Engineer: The target is a twin-arginine translocation signal domain-containing protein from Faecalibacterium: MEQTFSRRGFLKGAAAAALAVSAMGLTGCAGEDSPTTAVVLGDYKVDVDVRKSTRRSDTRNNKTTGILLPVVYITNQTGSVMELKLTASVFKAAASDGTELKFDSALQPLTLVQKVPASVTPSFSTTDEEVFQKLSSGELSLKLSITLSGQTAVYTMNFGDLTQTVEKI

The starting design is a 72-residue minibinder: QSFFYKLFNSYKYRFEYVREMVREGEMSKEEAREILQLLIYYFRKEAREHGYARQARAKVRFLRRRYLDQLQ

The two are predicted to dock like this:
């Protein structure tokens, strides 16, 4: 039952989301032909999907760690295959109150065949139980920074109302 | 094996995307065939580099049958 991709729902949903982003973000909107929160970062196009993103908690030694699993799509816009290393320099996350989350998964390098979005799910954690609860309820939003080609998109993802917006920096 | 299945599922998402793009008329069958063959090539290459050449062969047969052969 994982995050299976509906043939119709995902393609249509991505198109509708880009229109909403254009209304909210004046700079860095990359929606030439895409009505999603898609943003062009040099040779890449990125997007996220809060509706497919998940959260969980892990308790050990009476300490609870909140884990955020945002879904990210990365598309190679060039005509040649690329390899992209997925390190902490690419992905950073914080709660909207400024609390930083730890990037805690080593992702394998991503081979990007041209024009086809690859899906990755970076993992971020916090041991601040109050911040995790507020992220889950939507009182705080997740701020996910994606940096590629020296350019940054900051996604605001709210797990309470399942909305997302983007600002290209 | 967690790594191999994560690798395979990452590539399978891309095969599904290509199939849907062809069905929606957003990608030609000729372009899709080229992209799927590249996806197969790099899936095998990455799997071999991490010691999964045998398991990759079975999955490549599956991917060819499910997605590439269907482009006829």
């Amino acid at each position: 039952m994982e995050q299976t991709f509906s043939r119709r729902g995902f393609l249509k949903g991505a198109a509708a989301a880009a229109l909403a982003v254009s209304a909210m973000g004046l700079t860095g909107c990359a929606g030439e032909d895409s009505p999603t929160t898609a943003v062009v970062l040099g040779d890449y196009k990125v997007d996220v999907d809060v509706r497919k993103s998940t959260r969980r908690s892990d308790t050990r030694n009476n300490k609870t760690t909140g884990i955020l699993l945002p879904v990210v799509y990365i598309t190679n816009q060039t005509g040649s295959v690329m390899e992209l290393k997925l390190t902490a320099s690419v992905f950073k996350a914080a709660a909207s109150d400024g609390t930083e989350l730890k990037f805690d998964s080593a992702l394998q390098p991503l081979t990007l065949v041209q024009k086809v979005p690859a899906s990755v799910t970076p993992s971020f954690s916090t041991t601040d139980e109050e911040v995790f609860q507020k992220l889950s309820s939507g009182e705080l939003s997740l701020k996910l920074s994606i940096t590629l080609s020296g350019q940054t998109a900051v996604y605001t993802m709210n797990f309470g109302d399942l909305t997302q917006t983007v600002e290209k920096i | 094996q967690s790594f191999f299945y994560k690798l395979f599922n990452s590539y399978k998402y891309r095969f599904e995307y290509v199939r849907e793009m062809v069905r929606e008329g957003e990608m030609s069958k000729e372009e899709a065939r080229e992209i799927l063959q590249l996806l197969i090539y790099y899936f095998r290459k990455e799997a071999r580099e991490h010691g999964y050449a045998r398991q990759a062969r079975a999955k490549v047969r599956f991917l060819r049958r499910r997605y590439l052969d269907q482009l006829q």

How does it sit?

Analyst: Every structure and outcome here is computed by structure prediction, with no binding measurements behind it. The binder leans on two helices. On helix 1, R14 hydrogen-bonds to the backbone of target T111 and joins Y17 and V18 around target V116, while Y13 and Y17 meet target P117. On helix 2, I35, L38, L39 and Y42 cover a largely nonpolar target patch of V81, T111, V113 and V116.

Engineer: What do M27F and A53P do in the first round?

Analyst: They are predicted to improve binding, giving a new working design. The pose shifts, and binder loop position 27, previously without steady contact, now grazes target K115. Position 53, in helix 3, makes no lasting contact either way, so the contacts explain little.

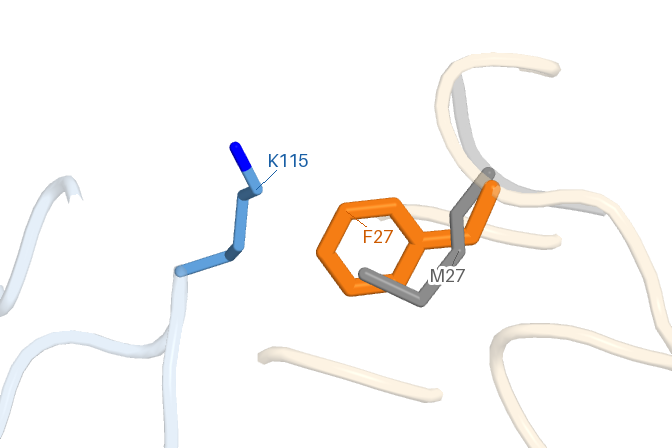
M27F beside target K115, with the old side chain gray, the new one orange and the target blue. Here and below, any dashes link polar atoms that lie close in one sampled model; only those that persist from model to model count as bonds in the text.

Engineer: How about Y11N with H50S?

Analyst: Predicted binding is about the same, so neither is kept. The binder gives up Y11's light touch on target T111 and H50's hydrogen bond to target Q108. In the shifted pose, R14 and E46 also lose hydrogen bonds to target T111, suggesting these bonds are not indispensable.

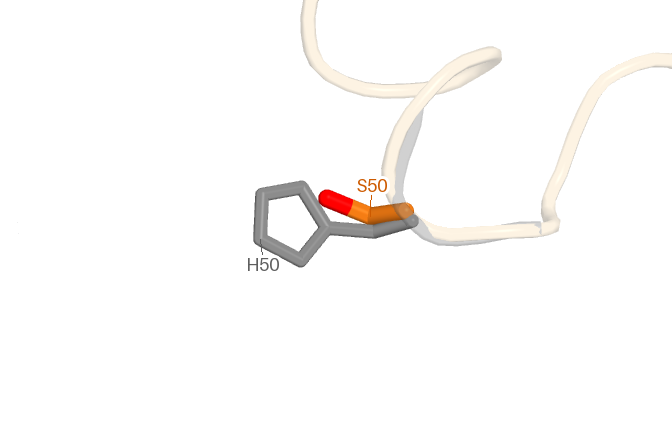
H50S, with no target residue near enough to draw.

Engineer: And Y17E with L39H?

Analyst: That pair is predicted to impair binding severely and is dropped. Y17 rested against target V116 and P117, which glutamate only brushes. H39 retains leucine's contact with target V113 and adds V116. Polar groups probably suit this nonpolar surface poorly, though either mutation could be responsible.

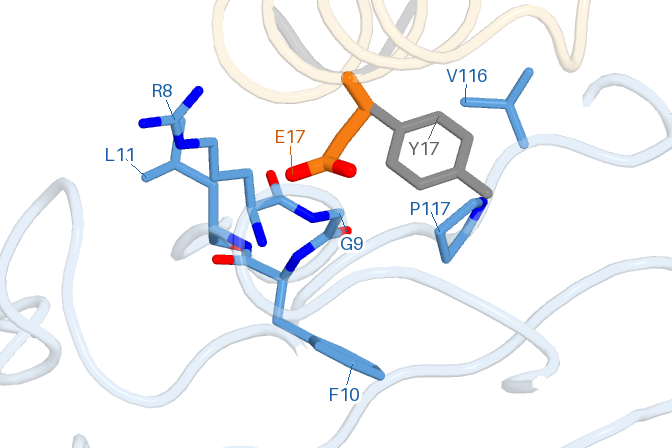
Y17E with target R8, L11, V116 and P117.

Engineer: What comes of V18F, F27E and Y42I?

Analyst: They are predicted to diminish binding sharply, so the working design stands. V18 lay against target V116, F27 grazed target K115, and Y42 covered target V81 and T111. The variant cannot be placed reliably, so crowding at 18 or lost coverage at 42 is only a guess.

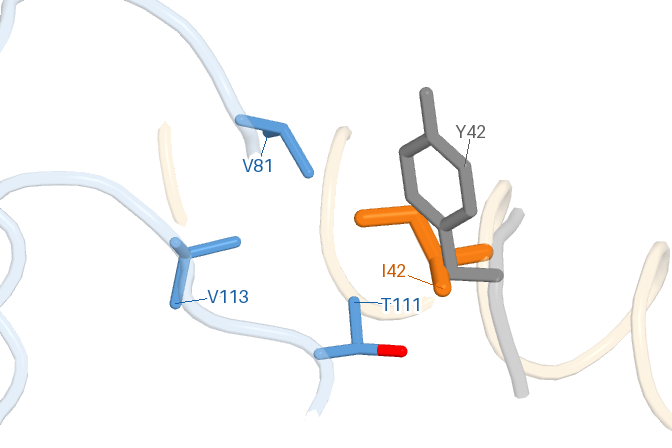
Y42I with target V81, T111 and V113.

Engineer: What about the neighboring mutations Y13I and R14L?

Analyst: Binding is predicted to be greatly impaired, and both are discarded. These helix 1 residues spanned target Y73 and V116 through A118, with R14 also bonding to the target backbone. No dependable pose emerges. The shorter replacements may lack the reach, and leucine's side chain cannot hydrogen-bond.

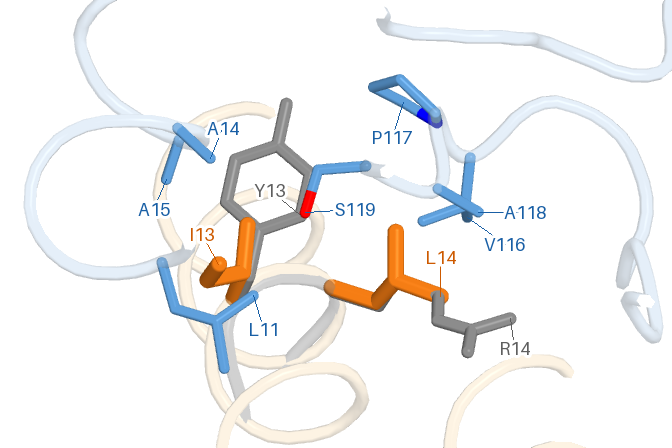
Y13I and R14L with target V116, P117, A118 and S119.

Engineer: How do Y17V and I35K fare?

Analyst: They are predicted to boost binding and enter the working design. K35 preserves isoleucine's packing against target V116 and adds a hydrogen bond to the target's Q114 backbone. Lysine plausibly fits because its hydrocarbon stem ends in a donor group. V17 keeps target P117 but loses V116, while a shift brings binder M21, E26 and F27 against target P117, L19 and V116, respectively. Neither mutation can claim sole credit.

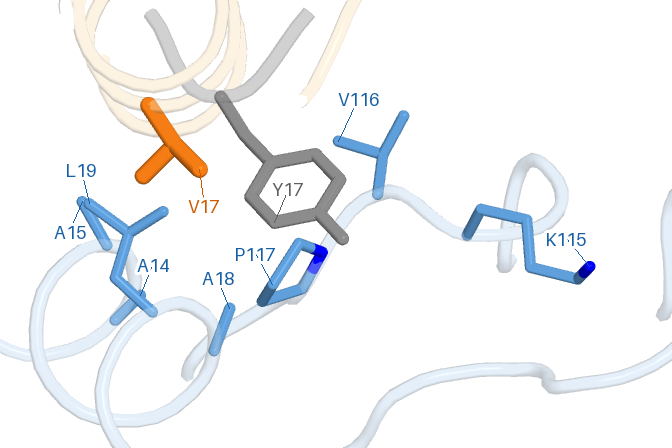
Y17V with target K115, V116 and P117.

Engineer: What happens with E20F and K35N?

Analyst: Predicted binding is much diminished, and neither stays. N35 still meets target V116 but lacks the bond to Q114, perhaps because it is too short. E20 skimmed target A15, whereas F20 finds no stable partner. Binder L38 also loses target V113 as the pose moves.

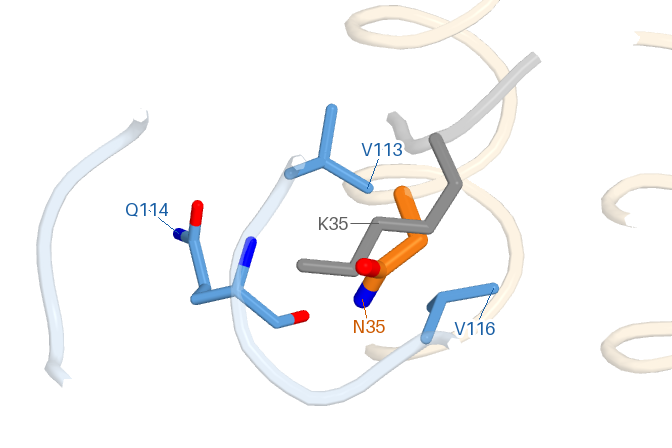
K35N with target V113, Q114 and V116.

Engineer: And K35N paired with R14D?

Analyst: This is predicted to impair binding heavily and is set aside. Two long, positive side chains that bonded to the target backbone at T111 and Q114, and flanked its V116, become short ones. Lost reach is a plausible cause, but the new pose is too uncertain to tell.

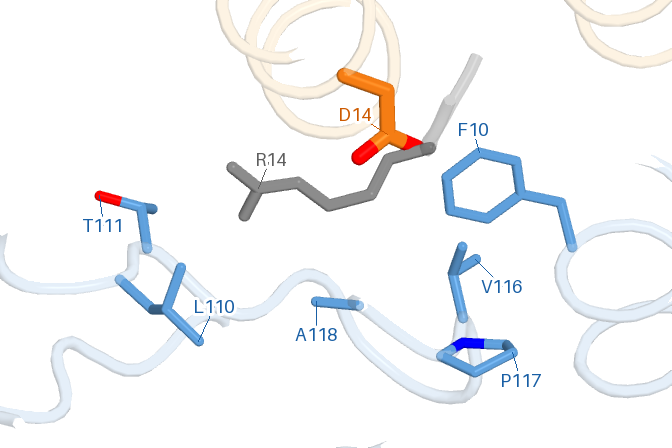
R14D with target T111, V116 and A118.

Engineer: What does a round with M21V and K35M give?

Analyst: It is predicted to diminish binding greatly, leaving the working design unchanged. M21 lay against target P117, and methionine at 35 approximates lysine's length without its donor for target Q114. Either change could matter, and there is no trustworthy pose to inspect.

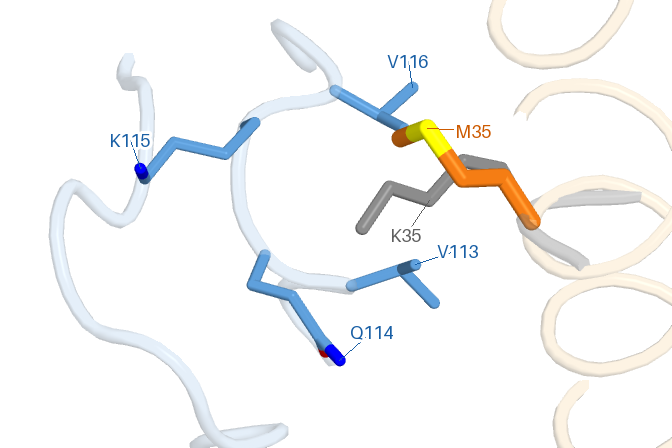
K35M with target V113 through V116.

Engineer: How about F3L and Y42N?

Analyst: They are predicted to impair binding, though less drastically, and are not kept. L3 meets target Q108 just as phenylalanine did. N42 retains target T111 but loses V81, as does binder L38. That suggests tyrosine's broad ring helps cover this patch.

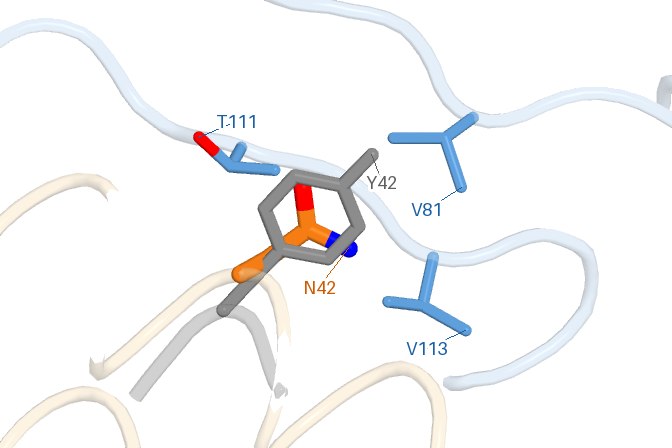
Y42N with target V81, T111 and V113.

Engineer: What about E26M, E34K and Y42E together?

Analyst: The prediction is strongly diminished binding, so all three are dropped. E26 contacted target L19, E34 had no regular partner, and Y42 covered target V81 and T111. A charge beside that valine may be costly, but the variant's placement is unresolved.

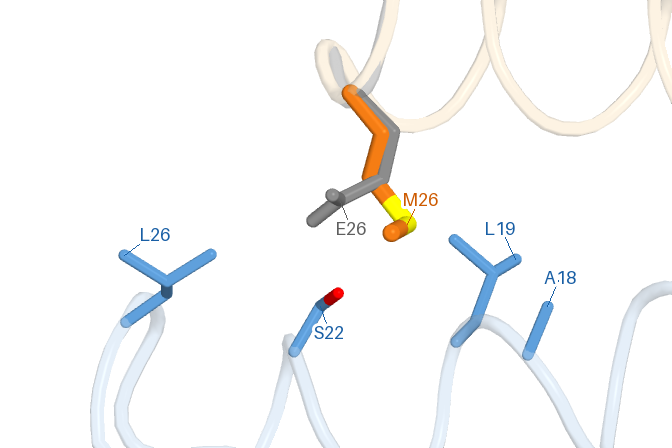
E26M with target A18, L19, S22 and L26.

Engineer: And Y13E, V17Y and E24D?

Analyst: These are predicted to improve binding and are carried forward. Position 13 trades packing against target A14 and S119 for a hydrogen bond to S119, a natural partner for a carboxylate. The restored Y17 covers target V116 as well as P117. Position 24 lets go of target L19. In the shifted pose, K35 gains target V113 and H50 bonds to target Q108. Any of these changes may contribute.

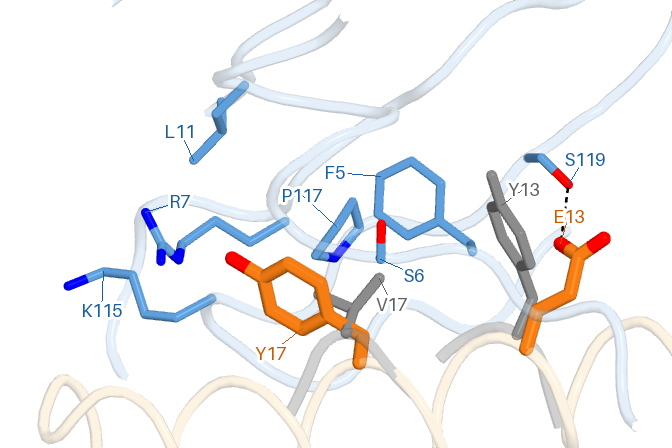
Y13E and V17Y with target L11, K115, P117 and S119.

Engineer: What do S10L and E13Y do?

Analyst: They are predicted to impair binding markedly, so neither is adopted. S10 only brushed target S119, while L10 rests against target L110. Y13 contacts target F10, Y73 and S119 but forfeits the hydrogen bond. Added packing evidently guarantees nothing, although tyrosine served in earlier working designs, so leucine may share the blame.

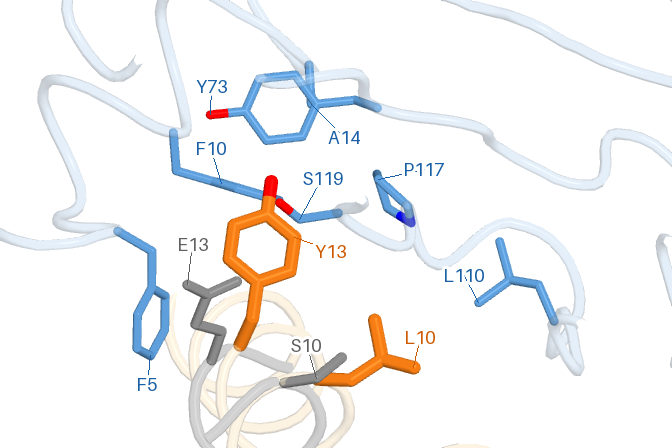
E13Y and S10L with target F10, Y73, L110 and S119.

Engineer: How do M21Q and D24A compare?

Analyst: Predicted binding holds about level, and the working design stays. Neither original residue had a steady contact. Q21 just reaches target L26, and A24 remains free, consistent with both positions being peripheral in this design.

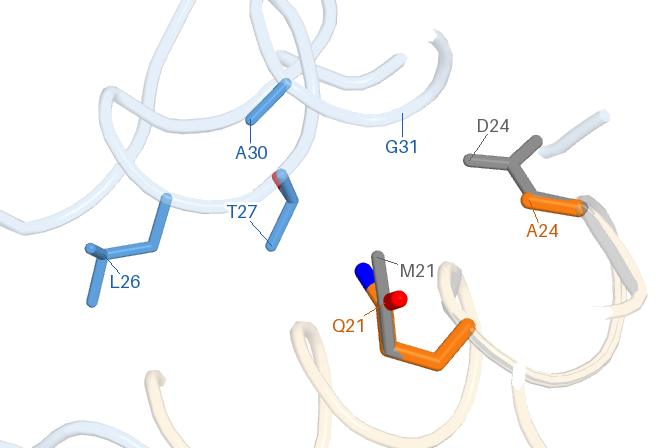
D24A and M21Q with target L26, T27, A30 and G31.

Engineer: And Y17F with E46R?

Analyst: Binding is predicted to be essentially unchanged, so they are not retained. F17 covers target V116 and P117 as tyrosine did, suggesting the hydroxyl is dispensable. Position 46 exchanges a hydrogen bond to target T111 for a salt bridge with target E83, possibly an even trade.

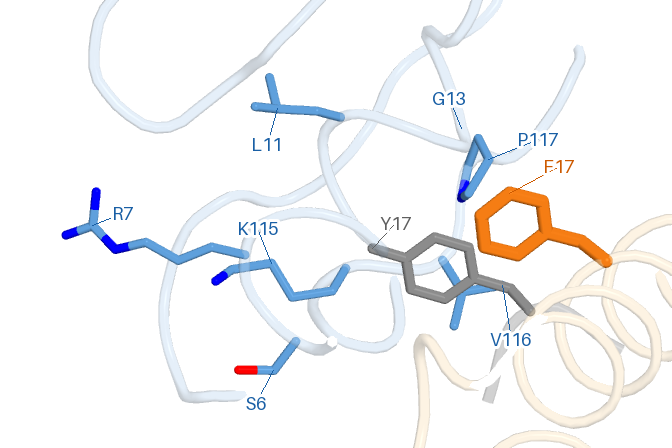
Y17F with target L11, K115, V116 and P117.

Engineer: Which design ranks best overall?

Analyst: The one carrying Y13E, E24D, M27F, I35K and A53P, which together are predicted to boost binding greatly over the start, with a confidently modelled interface: QSFFYKLFNSYKERFEYVREMVRDGEFSKEEAREKLQLLIYYFRKEAREHGYPRQARAKVRFLRRRYLDQLQ

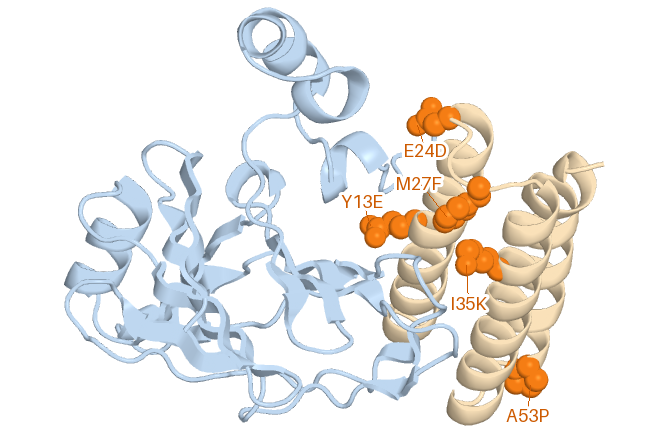
The final complex, with the target pale blue, the binder pale orange and side chains that differ from the start as orange spheres.

Engineer: So what does this target want from a binder?

Analyst: The predictions favor nonpolar cover for target V81, V113, V116 and P117, supplied by binder V18, L38, L39, a tyrosine at 42 and a hydrophobic residue at 17, where either tested ring serves and valine can be accommodated. They also favor long donors, R14 and K35, that lie against target V116 while reaching the target backbone, and an acceptor such as E13 facing target S119.

Because mutations always came in groups, these preferences are inferences. They argue against shortening 14, replacing lysine at 35, removing the ring at 42, putting charged or polar groups at 17 and 39, or adding hydrophobic bulk at 10 and 13 together.